Mutants of a minibinder against a Brevundimonas endonuclease/exonuclease/phosphatase family protein

The target is an endonuclease/exonuclease/phosphatase family protein from Brevundimonas, or possibly one domain of it.

Target sequence: MTTRRHLLAALPALSLAACATGQISGRGSDLTVVTFNIWHDQGDWPARLPLIEATLRGANADVIGLQEVLQDGDALPNQARTLADRLGMQMVFSSVDAEDQPRRYGNALLTRLPILDSDWVKLEPLDDYRTAQRIRCRMVDGTVIDVANTHFHHTAEGGAIRARQIAHLLDWLPDDGTPLILMGDLNAL

Starting binder sequence: MTDDEALLAAIEEAIRRRRRDDDDDDDRIVFAPYVPPRLGEVPPPRRLRPLRLPDGRVAVVRVEVLR

Structure prediction before any mutation:
């Protein structure tokens, strides 16, 4: 039986039932996740960058999912890389654009948790730029979780496309009992 | 069926597929979508969502949606 959680004392939401089911290291079972569409370089990116950084720092997230991430050679370093470096976080970027292209567009996951594995996929059914990405992370208490991030098709009448995108995404994700956090811009109301 | 209803139905079906030998509810997937606020509305507040771990513990996931 593992040690009782090293949870922060402020977590009565850790139910008595959770404590009763075996080993409980409650420390590190709280997670903060942030999903955030950064809108690529629209508006005034240099002015927005420090505001976005401050907001993300104040949220104090364990995992951040970013959508609409852009890079464009020397003119625009990868936006998620820039944010990750400023926040002291690891970054995983997914894009259909080839790695040797200066301009690449996609999604990113940022975290300080150990990343055990990562992967990405180009979403069906369209032959476009939509991807989903996943990291497998280890929480402070040793528990393994999956975090996925995506950005679905945008049109108002694209619901059938989005339904196929979610079906593809879920079929692509591991189905081995690992808990999943699924985030991203789903373009649904 | 609206587009949102189709998406939610697909998610619910996938959750059902993952609930193999358990009577647990659908807490094994935490869904944290970005939802832009409607014109003039305040963004929804942070949410606390339970995530059931394989050993029966429950993690509290604080979800923040930024814009």
């Amino acid at each position: 039986m593992t040690t009782r959680r090293h949870l922060l004392a402020a977590l009565p939401a850790l139910s008595l039932a959770a404590c009763a089911t075996g080993q409980i290291s409650g420390r590190g079972s709280d997670l903060t996740v942030v999903t955030f569409n950064i809108w690529h370089d629209q508006g005034d990116w240099p002015a927005r960058l420090p505001l976005i950084e401050a907001t993300l720092r104040g949220a104090n997230a364990d995992v951040i999912g970013l959508q609409e991430v852009l890079q464009d050679g020397d003119a625009l370093p990868n936006q998620a890389r820039t944010l990750a470096d400023r926040l002291g976080m690891q970054m995983v970027f997914s894009s259909v654009d080839a790695e040797d292209q200066p301009r690449r567009y996609g999604n990113a996951l940022l975290t300080r948790l150990p990343i055990l594995d990562s992967d990405w996929v180009k979403l069906e059914p369209l032959d476009d730029y939509r991807t989903a990405q996943r990291i497998r992370c280890r929480m402070v208490d040793g528990t393994v979780i999956d975090v996925a991030n995506t950005h679905f098709h945008h049109t108002a009448e694209g619901g059938a496309i989005r339904a196929r995108q979610i079906a593809h995404l879920l079929d692509w994700l591991p189905d081995d009992g690992t808990p999943l956090i699924l985030m991203g811009d789903l373009n649904a109301l | 069926m609206t587009d949102d209803e189709a998406l939610l139905a697909a998610i619910e079906e996938a959750i059902r597929r993952r609930r193999r030998d358990d009577d647990d509810d659908d807490d094994r997937i935490v869904f944290a979508p970005y939802v832009p606020p409607r014109l003039g509305e305040v963004p929804p507040p942070r949410r606390l969502r339970p995530l059931r771990l394989p050993d029966g513990r429950v993690a509290v996931v604080r979800v923040e949606v930024l814009r």

All structures and binding effects described here are predicted by computation, and none has been measured.

The first mutant is L7→E + F31→V. In the starting binder, L7 in the helix lies against target I166 and L186, and F31 in the first strand against target L182. Predicted affinity rises, and both changes are kept. The binder shifts position: E7 meets target A188, V31 only grazes the surface, and binder I15 and R18 reach target L170. Removing bulk may let the helix settle differently, though neither change is tested alone.

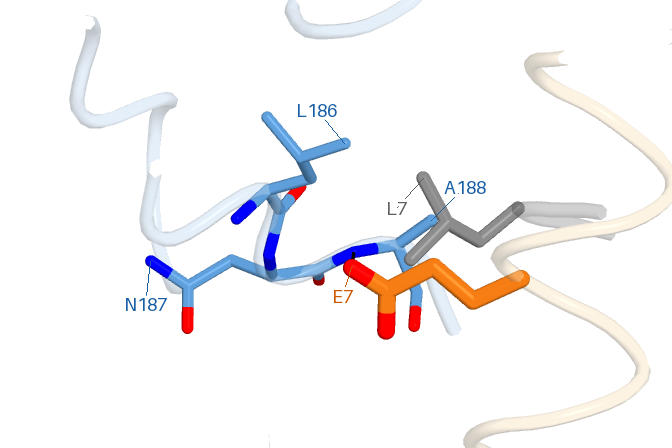
L7→E (old side chain gray, new orange) near target L186, N187 and A188 (blue), with the old binder laid onto the new pose. The close-ups each come from a single predicted structure, whose polar contacts are dashed; the text counts only contacts that most of the models share.

Next comes E7→L + A32→L. Binder E7 touches target A188, while A32 pairs its backbone with target L182 and rests on M183. The mutant ranks lower and is dropped. No reliable bound arrangement emerges. Since the starting design accommodates L7, crowding by L32 is the more plausible cause.

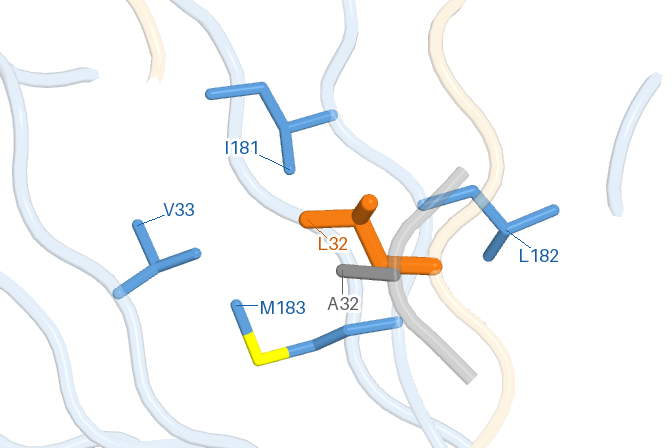
A32→L near target I181, L182 and M183.

I11→L + P33→F replaces a helix residue touching target I166 and L186 and a strand proline touching L186. The predicted effect is positive, and this becomes the best design so far. L11 stays on target I166, while F33 spreads across target T150, F152 and L182 through L186. Binder A32 and Y34 gain backbone hydrogen bonds to target G184 and L186, respectively. The ring probably fills a hydrophobic hollow, and losing proline may improve strand pairing, although L11 could also contribute.

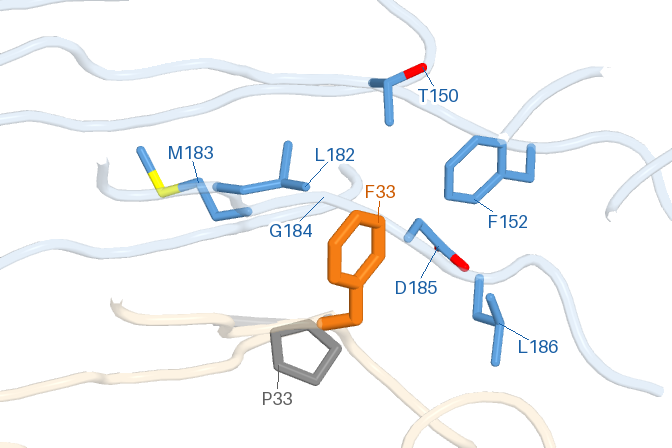
P33→F among target T150, F152 and L182 through L186.

In A14→I + V61→Y, the original alanine only brushes target L170, and the valine, in the third strand, nestles against target L31, V33 and I181. This mutant ranks far lower and is discarded. The complex cannot be modelled with confidence. Tyrosine may be too large for the valine's site, but I14 could share the blame.

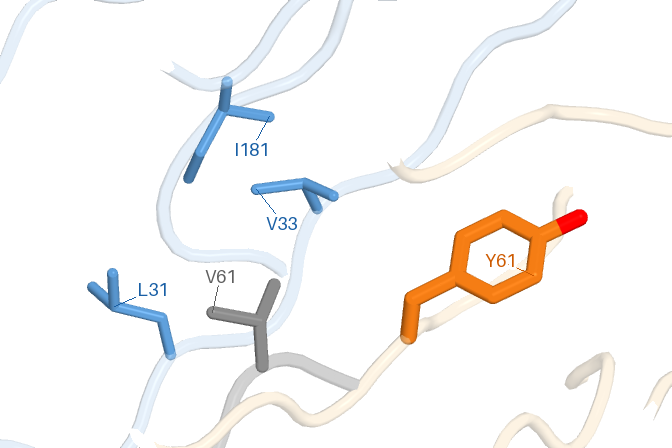
V61→Y near target L31, V33 and I181, with the mutant laid onto the earlier pose.

F33→V + Y34→F alters the broadly contacting phenylalanine and its neighbor, which lies on target D185 and bonds to the backbones of G184 and L186. Predicted affinity falls, so neither change is retained. Binder V33 reaches only target G184 through L186, and F34 loses the L186 bond and the D185 contact. Either loss could account for the result.

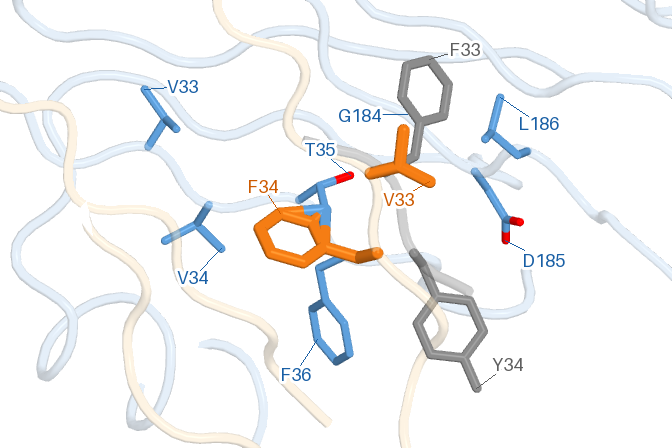
F33→V + Y34→F beside target G184, D185 and L186.

V60→I + V61→W acts on the third strand, where V60 pairs with the backbone of target L31 and V61 sits against target L31, V33 and I181. The pair is expected to reduce affinity greatly and is rejected. Again there is no trustworthy model of the complex. A similar result with both aromatics at binder position 61 suggests limited room there, though each comes with another change.

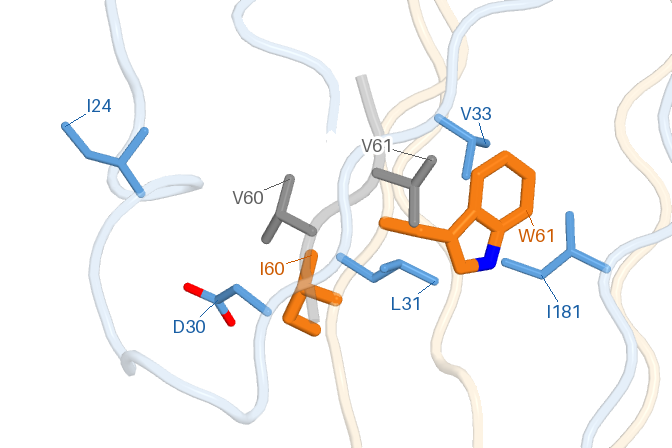
V60→I + V61→W near target D30, L31, V33 and I181.

I15→L + F33→V combines a change at a helix residue touching target L170 and L182 with removal of the ring beside target T150 and F152. It is predicted to be harmless but offers no gain, and is not adopted. L15 keeps the L170 contact, binder V33 touches target L182 and G184 through L186, and binder L11 now reaches target F152 and L182. The helix may make up for the missing ring, so phenylalanine does not appear indispensable.

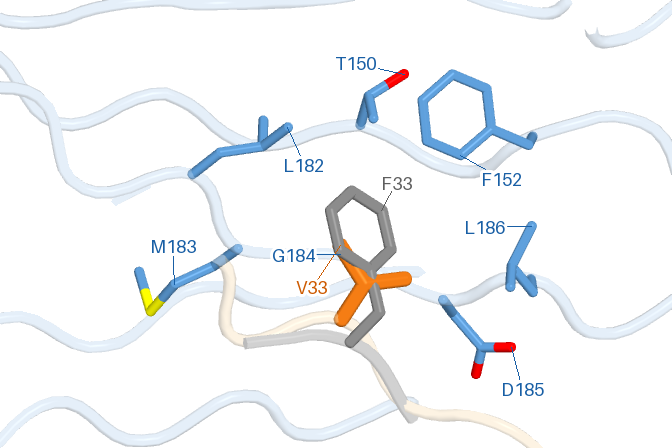
F33→V near target T150, F152 and L182 through L186.

D4→G + I29→V involves two residues with marginal contacts, D4 near target H154, L186 and A188, and I29 near target L180. The mutant ranks higher, and both changes are carried forward. G4 forms a backbone hydrogen bond with target L189, and V29 settles onto L180. Smaller side chains may allow a closer approach at either site.

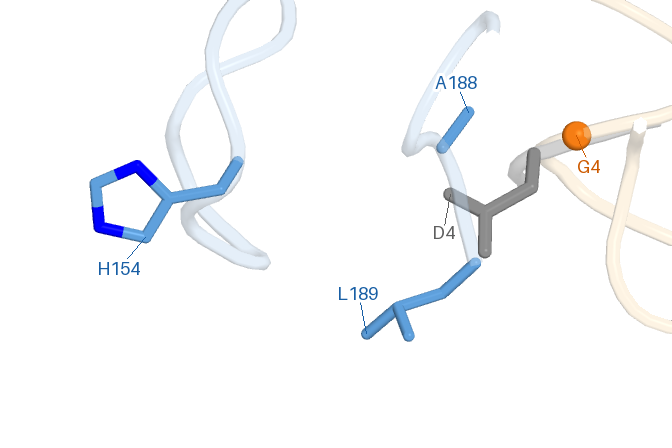
D4→G near target H154, A188 and L189.

In T2→S + I15→V, the threonine skims target L189 and the isoleucine rests on target L170. Predicted affinity is essentially unchanged, and the best design so far stands. S2 makes no lasting contact, while V15 still reaches L170, which seems to accept several aliphatic partners.

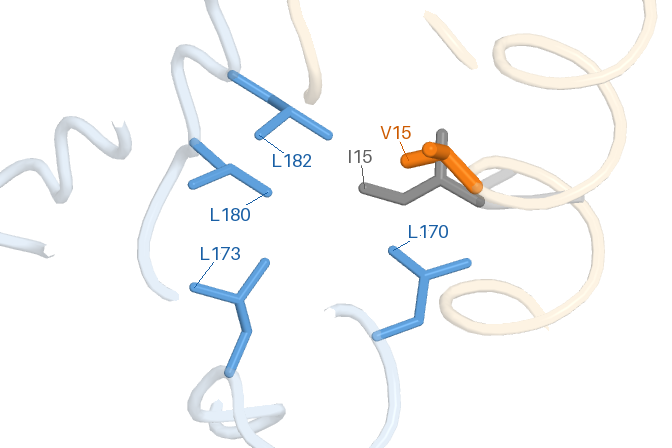
I15→V near target L170, L173, L180 and L182.

D3→S + E7→G + E64→I replaces three acidic residues. D3 is loosely associated with target L189, E7 forms a salt bridge with target R162 and touches A188, and E64 pairs with the backbone of target V33 and T35. The combination is expected to enhance affinity and becomes the best design so far. S3 meets target A156, and I64 keeps the strand pairing while adding contacts with target V34 and A59. Binder L11 reaches target L182, although the salt bridge and the G4 hydrogen bond are lost. Isoleucine suits both a strand and nonpolar neighbors, making it a plausible but unproven source of the gain.

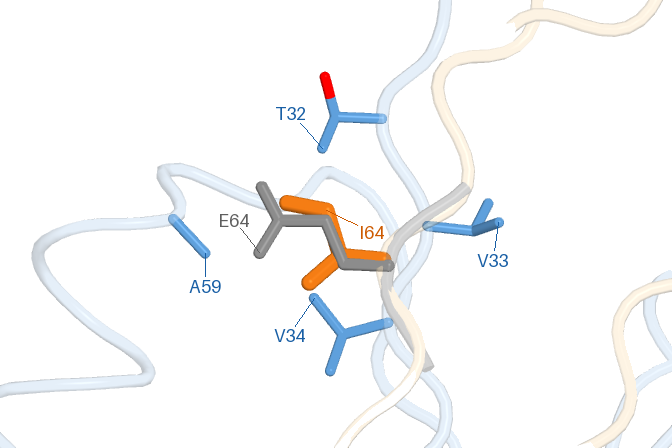
E64→I beside target T32, V33, V34 and A59.

G7→E + V30→I changes a glycine that hardly reaches target I166 and L186, and a valine that bonds to the backbones of target L180 and L182 and lies on I181. The predicted effect is neutral, and the mutant is set aside. I30 keeps the valine's contacts, and E7 restores the bridge to target R162. Binder S3, L11 and A32 lose contacts, which may offset that bridge.

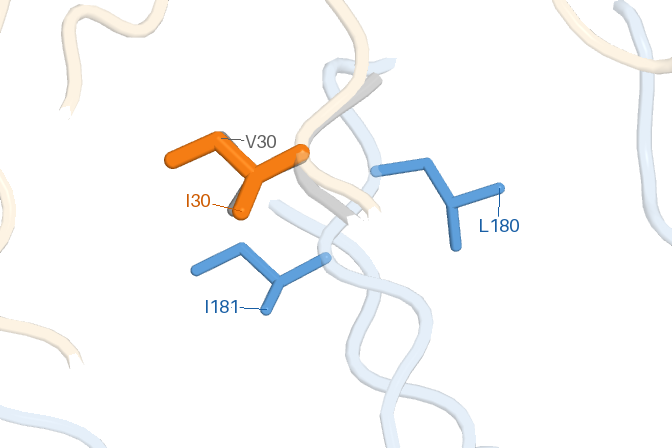
V30→I beside target L180 and I181.

I15→V + Y34→D alters the isoleucine on target L170 and the tyrosine on target D185. The pair is predicted to be harmful and is not kept. V15 and D34 preserve the earlier contacts, but D34 places its negative charge close to that of D185. Because V15 was tolerated before, repulsion is the likelier explanation.

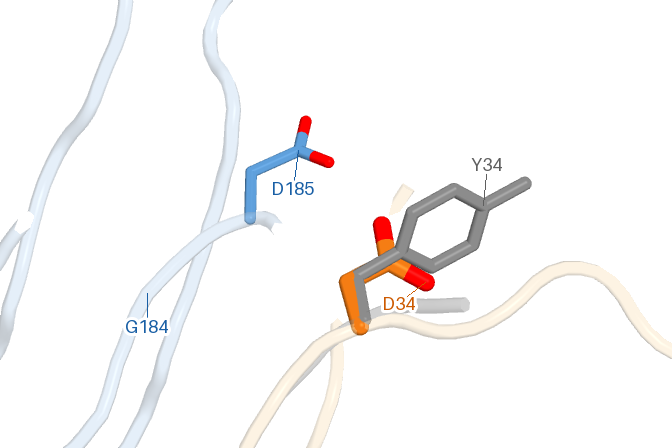
Y34→D beside target G184 and D185.

R19→F + V30→I + Y34→D changes an arginine at the fringe of target P174 and D175, along with the strand residues on target I181 and D185. Predicted affinity falls sharply, and the mutant is discarded. F19 lies against target L173, D175 and L180, but binder R18 loses its salt bridge to target D171. That loss may compound the repulsion between binder D34 and target D185.

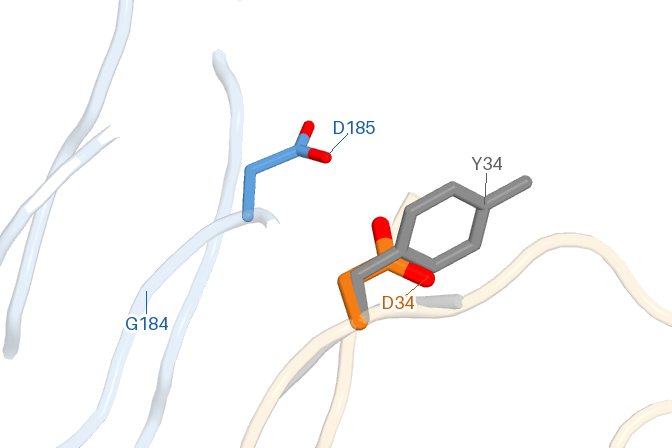
Y34→D next to target G184 and D185 in the mutant containing F19.

In T2→S + G7→E + Y34→D, the original threonine and glycine make little or no contact, while the tyrosine covers target D185. The mutant ranks lower and is dropped. S2 stays free and E7 bridges to target R162, but D34 again sits near D185. As the other changes each appeared in neutral mutants, the aspartate is the main suspect.

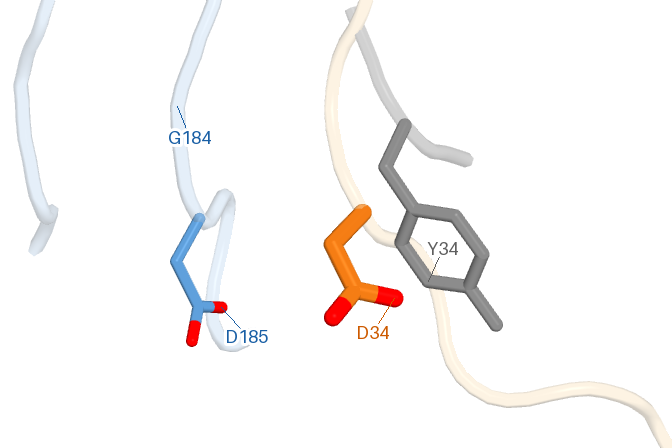
Y34→D next to target G184 and D185 in the mutant containing S2.

S3→A + G7→E + R19→F modifies the helix, where S3 touches target A156 and the other two residues only skirt the target. The predicted effect is negative, so the best design so far remains. The binder moves, A3 loses contact, E7 pairs with target R162, and F19 meets target L180. Binder F33 leaves target F152, and the bridge from binder R18 to target D171 breaks again, suggesting that F19 disturbs the seating of the helix.

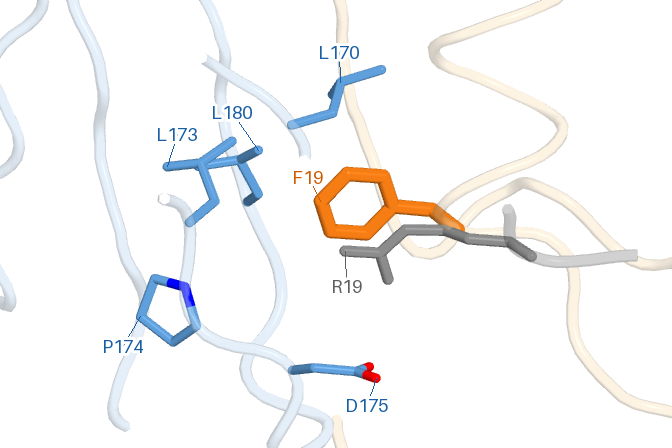
R19→F near target L170, L173, P174, D175 and L180.

V30→P + P44→A changes the valine paired with target L180 and L182 and a loop proline with no stable target contact. It is expected to reduce affinity severely and is rejected. P30 comes away from the target, the binder shifts, and binder R28 loses its backbone bond to target L180. Proline lacks an amide hydrogen and fits poorly in a paired strand, which probably explains the disruption.

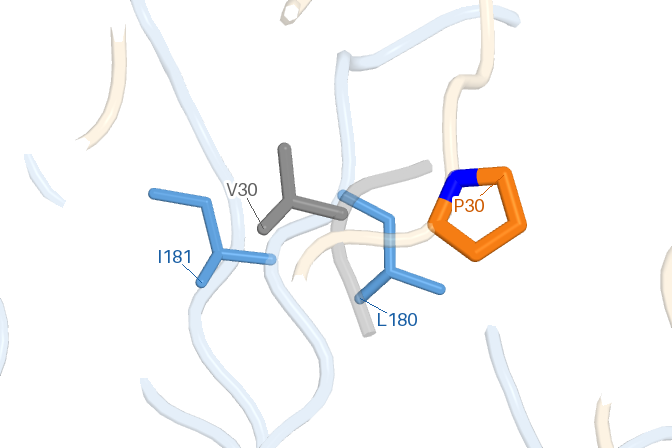
V30→P near target L180 and I181.

G7→E + V30→I + Y34→D revisits the glycine near target I166 and the strand residues on target I181 and D185. Predicted affinity falls, and the changes are not adopted. E7 bridges to target R162, I30 holds its pairing, and D34 lies close to D185. Since G7→E + V30→I alone was neutral, this comparison isolates Y34→D as unfavorable, probably through charge repulsion.

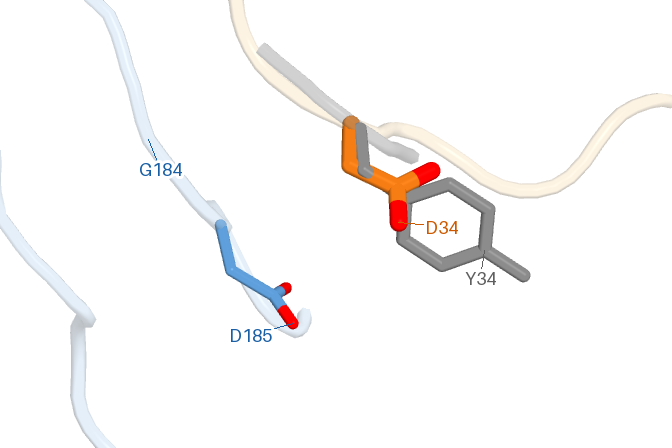
Y34→D next to target G184 and D185 in the mutant containing E7 and I30.

The best design overall carries D3→S + D4→G + L7→G + I11→L + I29→V + F31→V + P33→F + E64→I. It ranks far higher than the starting design, and its interface is predicted with confidence.

Final binder sequence: MTSGEAGLAALEEAIRRRRRDDDDDDDRVVVAFYVPPRLGEVPPPRRLRPLRLPDGRVAVVRVIVLR

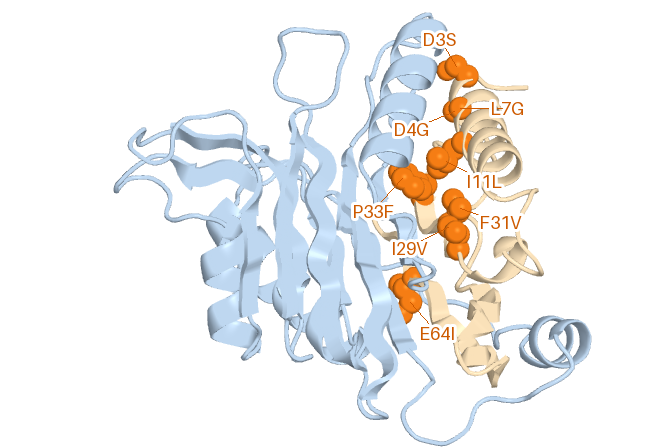
The final complex, with the target pale blue, the binder pale orange and side chains that differ from the start as orange spheres.

The predictions favor a binder that pairs its strands with two target segments, L180 through L186 and L31 through T35. Along the first, they favor valine or isoleucine at binder position 30, a small residue at 32, a hydrophobic residue at 33 (phenylalanine reaches furthest) and tyrosine at 34. Along the second, they favor compact, branched hydrophobic residues at binder positions 61 and 64. On the helix, aliphatic residues at 11 and 15 cover target I166, L170 and L182, and R18 pairs with target D171, while a salt bridge to target R162 appears optional. The clearest things to avoid are an acid at binder position 34 and proline at 30. Aromatics at 61 or 19 and leucine at 32 also look unfavorable, although each was tested only alongside other changes.